# Side-chain replacements in a nanobody directed at a Psychromonas branching protein

The starting design was a 116-residue nanobody (VHH), modelled against strands and loops of the 1,4-alpha-glucan branching protein from Psychromonas. All structures and binding outcomes described here were computed, and none was tested by experiment.

Target sequence, possibly a single domain of the protein: MSIKKQYLKSKPEVKITFEIESKDAADADSISLLSEHNDWQTIEFKKLKSGKFKVAFNVSTATCEGFQYIFQVTNSTGEQSMLLPTGADNYVDNGMNDGGQNAVLKIA

Starting nanobody sequence: QLQLVESGGGLVQAGGSLRLSCTASGSTSKMGWFRQGPGKEREFVAYIFVGSGLTYYADSVKGRFTISRDNAKNTLYLQMNSLKSEDTAVYYCAAQYRGSSNTLVWGKGTRVTVSS

Computed backbone of the complex, before any changes:
Amino acid sequence: MSIKKQYLKSKPEVKITFEIESKDAADADSISLLSEHNDWQTIEFKKLKSGKFKVAFNVSTATCEGFQYIFQVTNSTGEQSMLLPTGADNYVDNGMNDGGQNAVLKIA
Amino acid sequence: QLQLVESGGGLVQAGGSLRLSCTASGSTSKMGWFRQGPGKEREFVAYIFVGSGLTYYADSVKGRFTISRDNAKNTLYLQMNSLKSEDTAVYYCAAQYRGSSNTLVWGKGTRVTVSS
């Protein structure tokens, strides 16, 4: 699992890239990002020829200090589950009293 | 201020069905149902991500309860089928504001009694 932050010089934005191997994502067939930065809309990871999954998006450094996120994984039989990503800047209780957490990425 | 108004509670026979409703007055990121049985702590039942429509259920209600939302009416539903005596509780609608806060805003609750 890797996280890349690329701060742009030409505008107040950072490009965020998540990369994860299938073996670290419960051998998932597909992975979606659920994130606070876009009001918890799903963004599907692209499956690369290498077998890695990758997603990239920009976040405003002017308006965003950080955001919560989690992955939804779908296995080969279509079963869906939540995956708590590794390598986050912090982890918080998701507030839903379900025993779950969200990962947090710091931006500004 | 976000306000949540529940309705639909009542008395129902075991094996029966009941549908709860909750209308929200504002913008939310997640909405859910929680319940508190007699002498017990409030427990999670189900929630929905408002943006994606994805749902999550407590193991005790999977396959029997369905959470859904009408976005146009800003209304959350809980369809409860195959009700059991252990489902007897006050059911609370709860929501998180759209934003960075994980704090839940709570409704007043609606009572569900399942008789055998």

Residues are numbered sequentially along each chain, without an antibody scheme. In the starting complex, target Met96 lay among binder Lys30, Phe34, Tyr47, Gln96 and Leu104. In the same loop, target Asp98 met binder Phe44 and formed a hydrogen bond with binder Tyr47. The nanobody's Phe49 covered target Leu34, Trp40 and Met82, while its Leu54 rested on target Leu34 and Gln72. Binder Arg98 formed a salt bridge with target Asp39, and binder Gly51, Gln96, Ser100 and Asn102 supplied further hydrogen bonds. Each step altered the working design, meaning the best nanobody up to that point, and was compared with it.

1. S100T was predicted to be neutral. The backbone of binder Ser100 had formed hydrogen bonds with target Glu36 and Gln68, and threonine retained only the bond to Glu36. The added methyl group and the lost link to Gln68 apparently mattered little, and the working design kept serine.

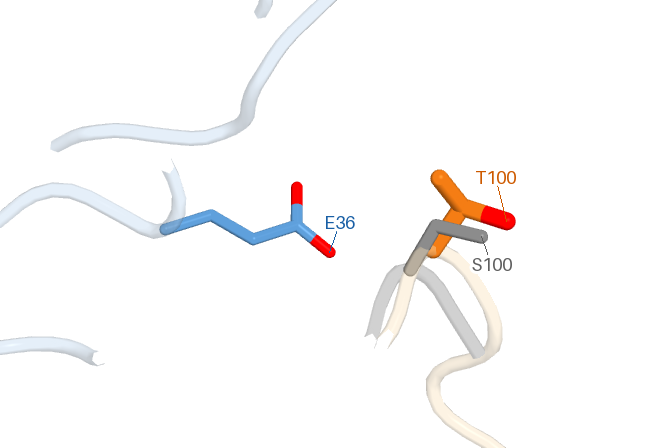
Binder S100T beside target Glu36, with the old side chain in gray, the new one in orange and the target in blue, as in all close-ups. Only one of the repeated predictions is pictured each time, with dashes for its possible hydrogen bonds; only those that persist from model to model count as bonds in the text.

2. S52Y was predicted to impair binding severely. Binder Ser52 had only grazed target Leu34, Trp40 and Thr42, and with tyrosine there the nanobody could not be placed reliably. The position may have had too little room for an aromatic ring, and the replacement was dropped.

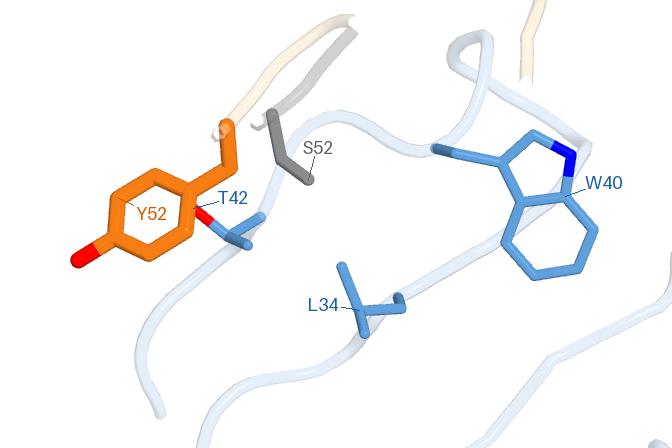
Binder S52Y with target Leu34, Trp40 and Thr42.

3. Y56T was predicted to be beneficial and entered the working design. Binder Tyr56 had made no consistent contact with the target, whereas the smaller threonine lightly touched target Met82 and Asp98. Such marginal contacts did not clearly explain the gain.

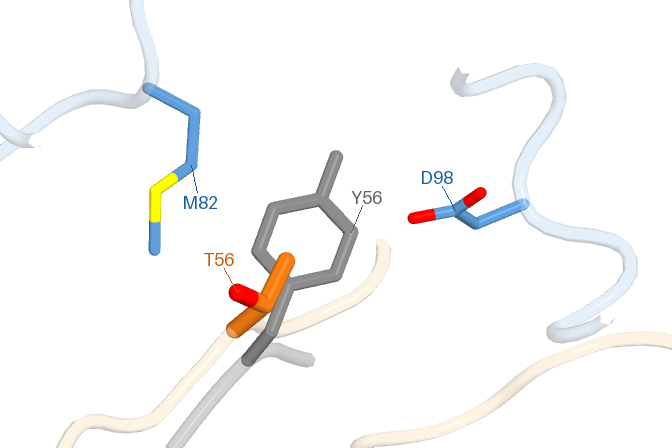
Binder Y56T near target Met82 and Asp98.

4. With L104I, the nanobody was predicted to bind much more weakly. Binder Leu104 had lain against target Met96, but the isoleucine variant had no dependable pose. Since the two side chains are alike in size and hydrophobicity, shape was the likely cause: isoleucine branches nearer the backbone and may have fitted the methionine poorly. Leucine stayed.

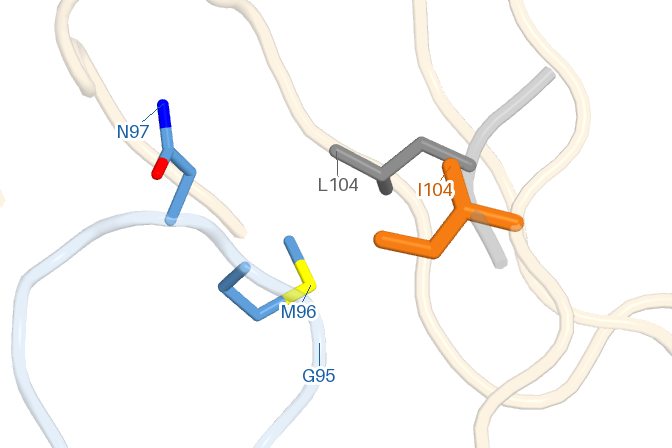
Binder L104I alongside target Gly95, Met96 and Asn97.

5. S52Y+Q96Y was predicted to be strongly deleterious and was set aside. Binder Ser52 had skirted target Leu34, Trp40, Gln41 and Thr42, while binder Gln96 had hydrogen-bonded to the backbone of target Asn94 and leaned on Met96. No reliable complex emerged for the variant. Because S52Y alone had been damaging, the effect of Q96Y could not be judged.

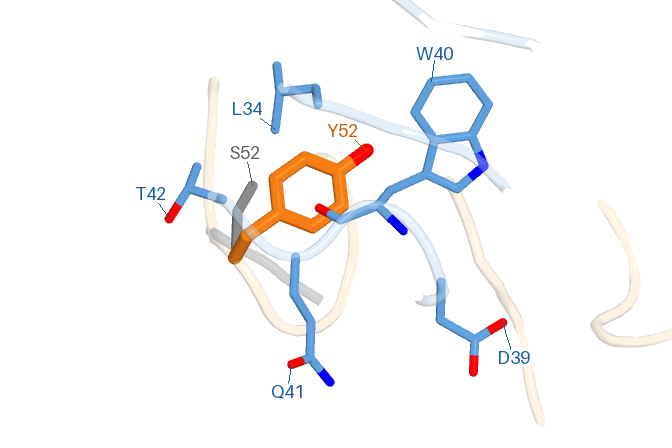
Binder S52Y, overlaid on the earlier design's pose, with target Leu34, Asp39, Trp40, Gln41 and Thr42.

6. The F49M+S100G variant was predicted to bind far more weakly and was not retained. Binder Met49 still met target Leu34 and Trp40 but lacked phenylalanine's contact with Met82, and binder Leu54 lost its packing against target Leu34. Binder residue 100, which by then only brushed target Glu36, did the same as glycine. The contacts suggested that a flexible methionine covered this hydrophobic patch less well than a flat ring.

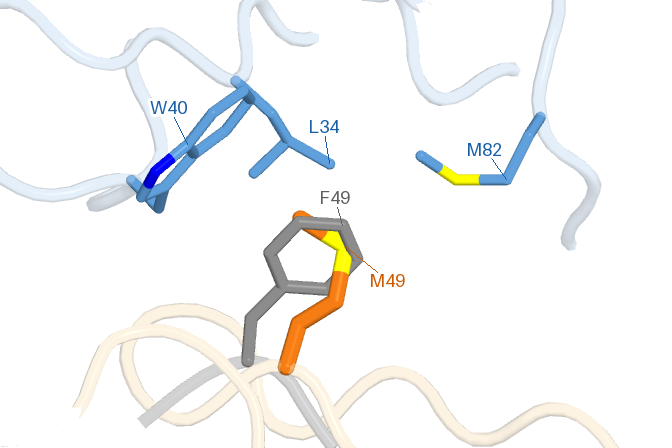
Binder F49M with target Leu34, Trp40 and Met82.

7. Y47M+N102D was predicted to impair binding greatly. Binder Tyr47 had rested on target Met96, and binder Asn102 had hydrogen-bonded to target Gln68 and the Asp93 backbone while lying against Asn94. The variant's placement was uncertain, and it was discarded. Aspartate lacks asparagine's amide donor and would bring negative charge near target Asp93, although removal of the tyrosine ring could equally have been responsible.

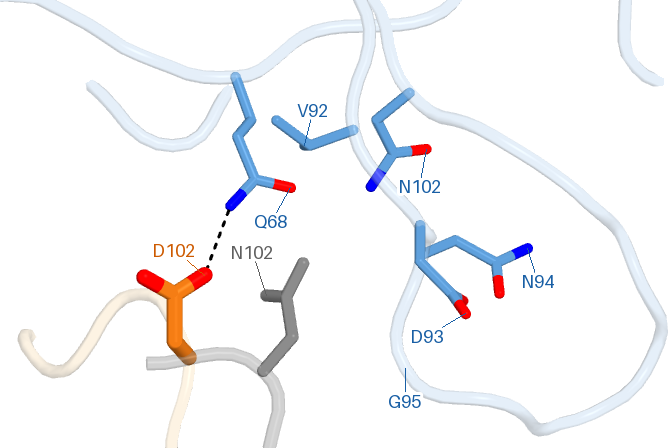
Binder N102D among target Gln68, Val92, Asp93, Asn94, Gly95 and the target's own Asn102.

8. For S52G+L104K, the predicted effect was highly deleterious. Neither the light contacts of binder Ser52 nor the packing of binder Leu104 on target Met96 could be traced in the variant, which lacked a trustworthy pose. A charged lysine plausibly suited the methionine poorly, and glycine may have loosened its loop, but the effects were not separated. Neither replacement was kept.

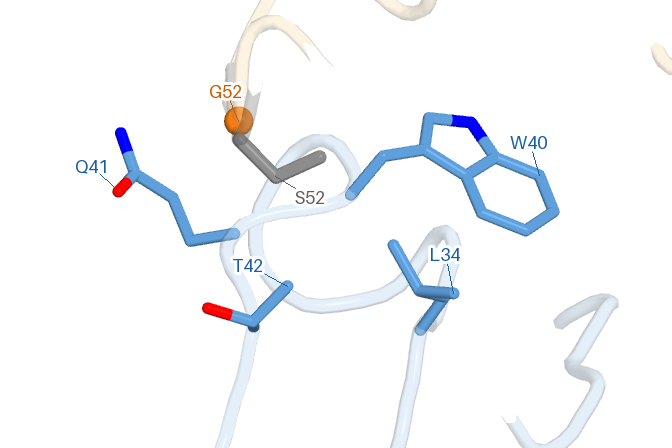
Binder S52G near target Leu34, Trp40, Gln41 and Thr42.

9. Much weaker binding was predicted for F49W+N102R, leaving the working design unchanged. Binder Phe49 had covered target Leu34, Trp40 and Met82, and binder Asn102 had bridged target Gln68 and the Asp93 backbone. With both side chains enlarged, no convincing binding arrangement was found. Crowding at either site was a reasonable explanation.

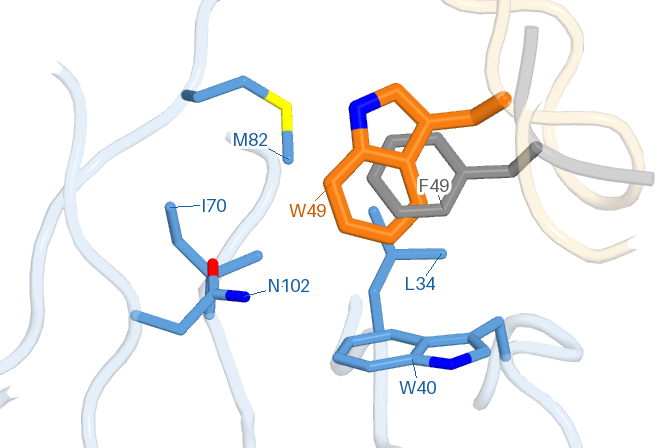
Binder F49W with target Leu34, Trp40, Ile70, Met82 and Asn102.

10. Y47I was predicted to be severely deleterious and was rejected. Binder Tyr47 had flanked target Met96, whereas the isoleucine variant could not be positioned with confidence. Hydrophobic character alone therefore seemed insufficient, perhaps because a short, branched side chain lacked the reach of tyrosine.

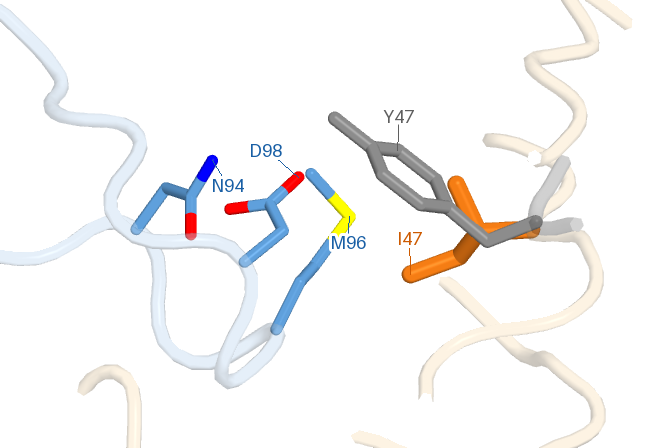
Binder Y47I beside target Asn94, Met96 and Asp98.

11. Y47N was predicted to impair binding sharply. The packing of binder Tyr47 against target Met96 again gave way to an ill-defined complex. Asparagine can form hydrogen bonds but offers little nonpolar surface. Together with step 10, this suggested that shorter side chains served poorly here whatever their polarity, and tyrosine remained.

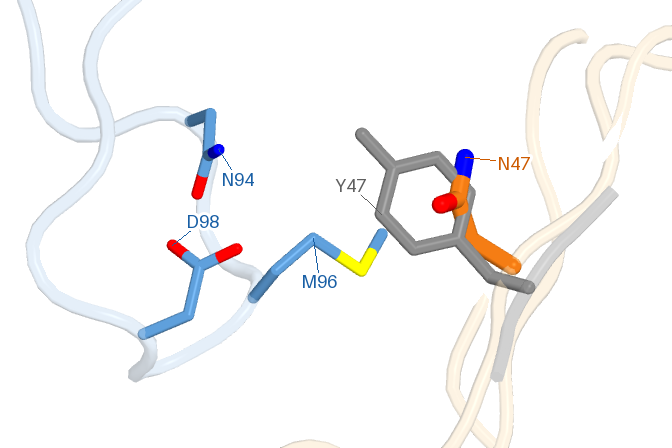
Binder Y47N beside target Asn94, Met96 and Asp98.

12. A nanobody carrying L54S+N102Y was predicted to bind far more weakly and was not taken forward. Binder Leu54 had contacted target Leu34, Thr42 and Gln72, and binder Asn102 had held its hydrogen bonds to target Gln68 and Asp93. The variant yielded no dependable pose. Serine removed nonpolar surface and tyrosine replaced a compact amide with a bulky ring, so either could have caused the loss.

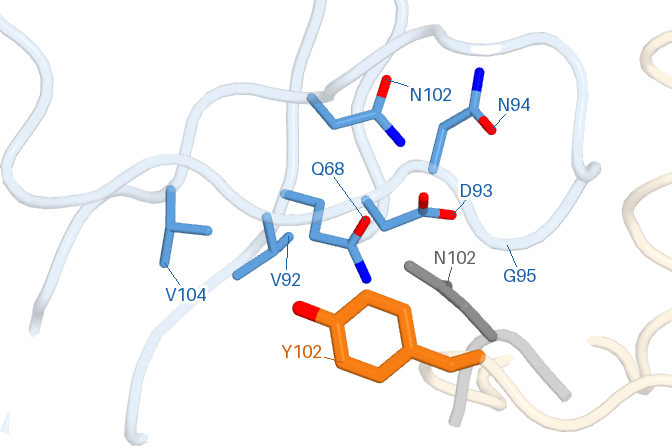
Binder N102Y among target Gln68, Val92, Asp93, Asn94, Gly95, Asn102 and Val104.

13. G51L+L54F was predicted to improve binding, and both replacements joined the working design. Binder Gly51 had only skimmed target Asp39, Trp40 and Gln41, whereas leucine packed against Asp39 and Gln41. Binder Phe54 kept the contact with target Gln72 and exchanged those with Leu34 and Thr42 for Gln80, Ser81 and Met82. The larger side chains probably buried more surface, including the carbon portions of polar residues, but neither could be credited alone.

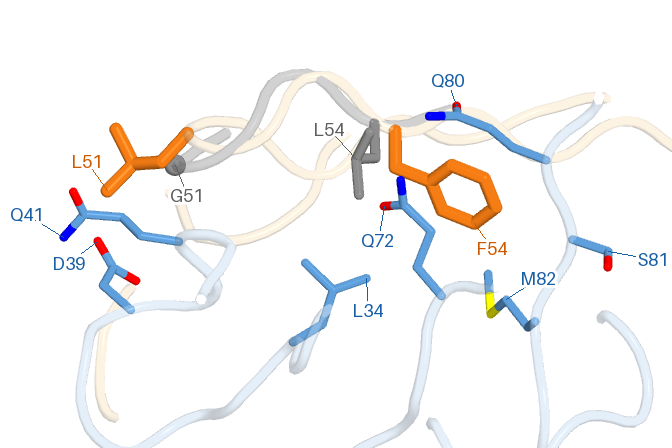
Binder G51L+L54F with target Leu34, Asp39, Gln41, Gln72, Gln80, Ser81 and Met82.

14. L51G+Q96H was predicted to be strongly deleterious and was abandoned. Binder Leu51 had lain on target Asp39 and Gln41, and binder Gln96 had engaged target Met96 and the Asn94 backbone. The variant could not be placed reliably. Glycine gave up the leucine's packing surface, and a rigid histidine may have failed to reproduce glutamine's hydrogen bond, although their shares of the loss were unknown.

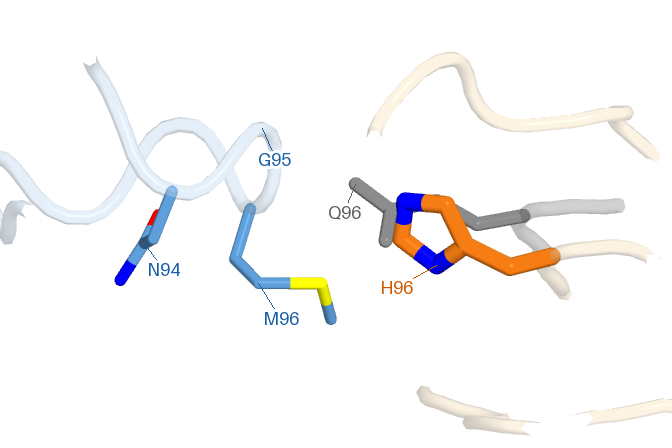
Binder Q96H alongside target Asn94, Gly95 and Met96.

15. The reversion T56Y was predicted to be neutral, so threonine stayed. Where binder Thr56 had just reached target Met82 and Asp98, tyrosine packed against both, and binder Tyr47 regained its hydrogen bond to target Asp98. Added contacts thus brought no evident benefit, and the advantage of threonine in step 3 appeared to depend on the surrounding residues.

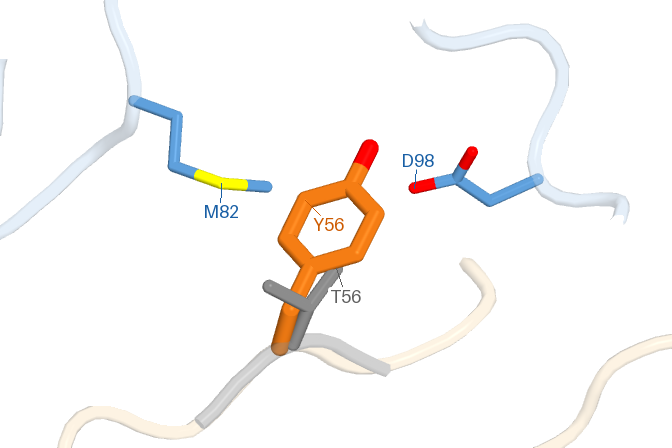
Binder T56Y near target Met82 and Asp98.

16. With S100G, the nanobody was predicted to bind more tightly, and it became the working design. Serine and glycine at this binder position both made only glancing contact with target Glu36, so the contacts did not explain the gain. Glycine may have allowed a more comfortable loop conformation. The result also pointed to F49M as the likelier cause of the loss in step 6, although the background differed.

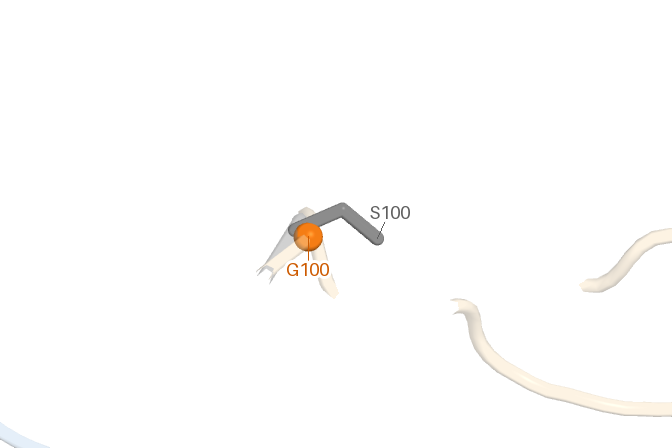
Binder S100G, with no target residue near enough to be drawn.

17. Y47K+G100S was predicted to impair binding, though less severely than the earlier variants at binder position 47, and was not adopted. Binder Tyr47 had lain against target Met96 and Asp98. Lysine preserved the Met96 contact, presumably through its long aliphatic stem, and formed a salt bridge with Asp98. Binder residue 100 still only brushed target Glu36. Since G100S undid the preceding gain, the loss could not be assigned to lysine, but the salt bridge did not rescue the pair.

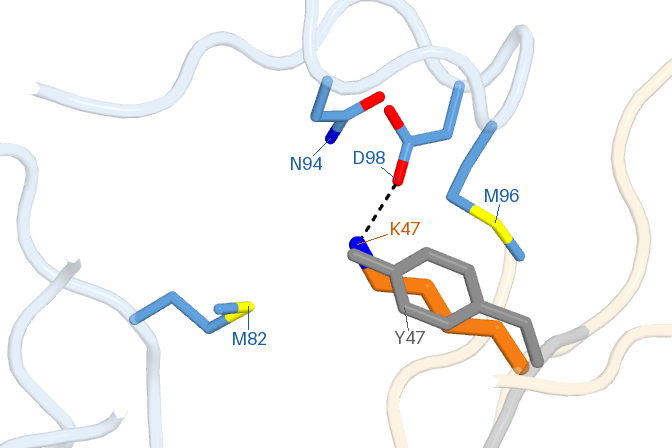
Binder Y47K with target Met82, Asn94, Met96 and Asp98.

18. Q96H+N102D was predicted to be highly deleterious, and the working design stood. Binder Gln96 had hydrogen-bonded to the backbone of target Asn94, and binder Asn102 to target Gln68 and the Asp93 backbone. Without these amides, no credible pose was obtained. This was consistent with a need for precisely placed hydrogen bonds, although neither position was ever varied alone.

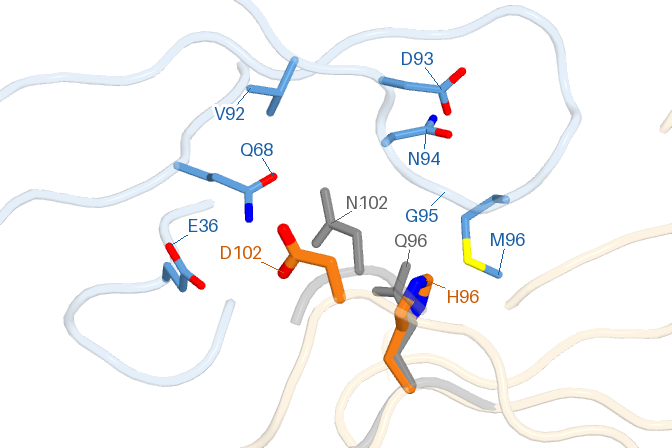
Binder Q96H+N102D, overlaid on the earlier design's pose, with target Glu36, Gln68 and Val92 through Met96.

The best design overall was the one reached in step 16. It carried G51L+L54F+Y56T+S100G, had a confidently modelled interface and was predicted to bind much more tightly than the starting nanobody.

Final nanobody sequence: QLQLVESGGGLVQAGGSLRLSCTASGSTSKMGWFRQGPGKEREFVAYIFVLSGFTTYADSVKGRFTISRDNAKNTLYLQMNSLKSEDTAVYYCAAQYRGGSNTLVWGKGTRVTVSS

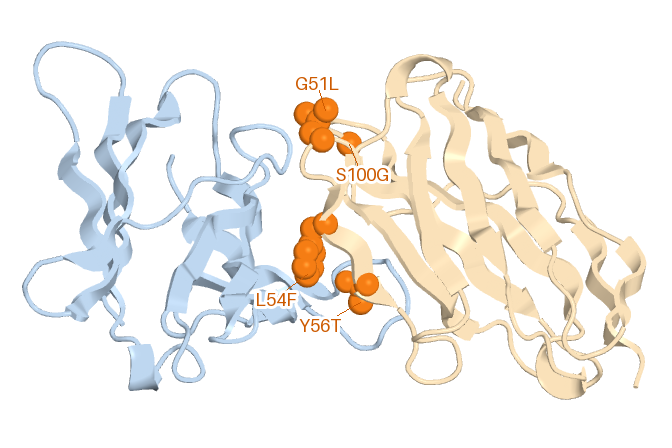
The whole final complex, with the target in pale blue, the binder in pale orange and the side chains that differ from the start as orange spheres.

The predictions favored a binder that surrounded target Met96, here with Lys30, Phe34, Tyr47, Gln96 and Leu104. Binder position 104 preferred leucine even to its isomer, and position 47 appeared to need a side chain with reach, with tyrosine the best supported. The hydrophobic patch of target Leu34, Trp40 and Met82 was best covered by binder Phe49. Around it, larger nonpolar residues at binder positions 51 and 54 were favored as a pair, and in the final complex Phe54 spanned target Leu34, Gln72, Gln80, Ser81 and Met82.

On the polar side, the favored designs kept the neutral amides of binder Gln96 and Asn102 against the target backbone at Asn94 and Asp93. They also retained binder Arg98 against target Asp39 and binder Phe44 against target Asp98, though neither was varied. Small residues suited the lightly touching binder positions: serine at 52, glycine at 100 and, depending on context, threonine at 56. The predictions argued most directly against tyrosine at binder position 52, isoleucine at 104 and shorter side chains at 47. Less directly, through paired replacements, they argued against exchanging Phe49, putting a charge at 104 or disturbing the amides at 96 and 102.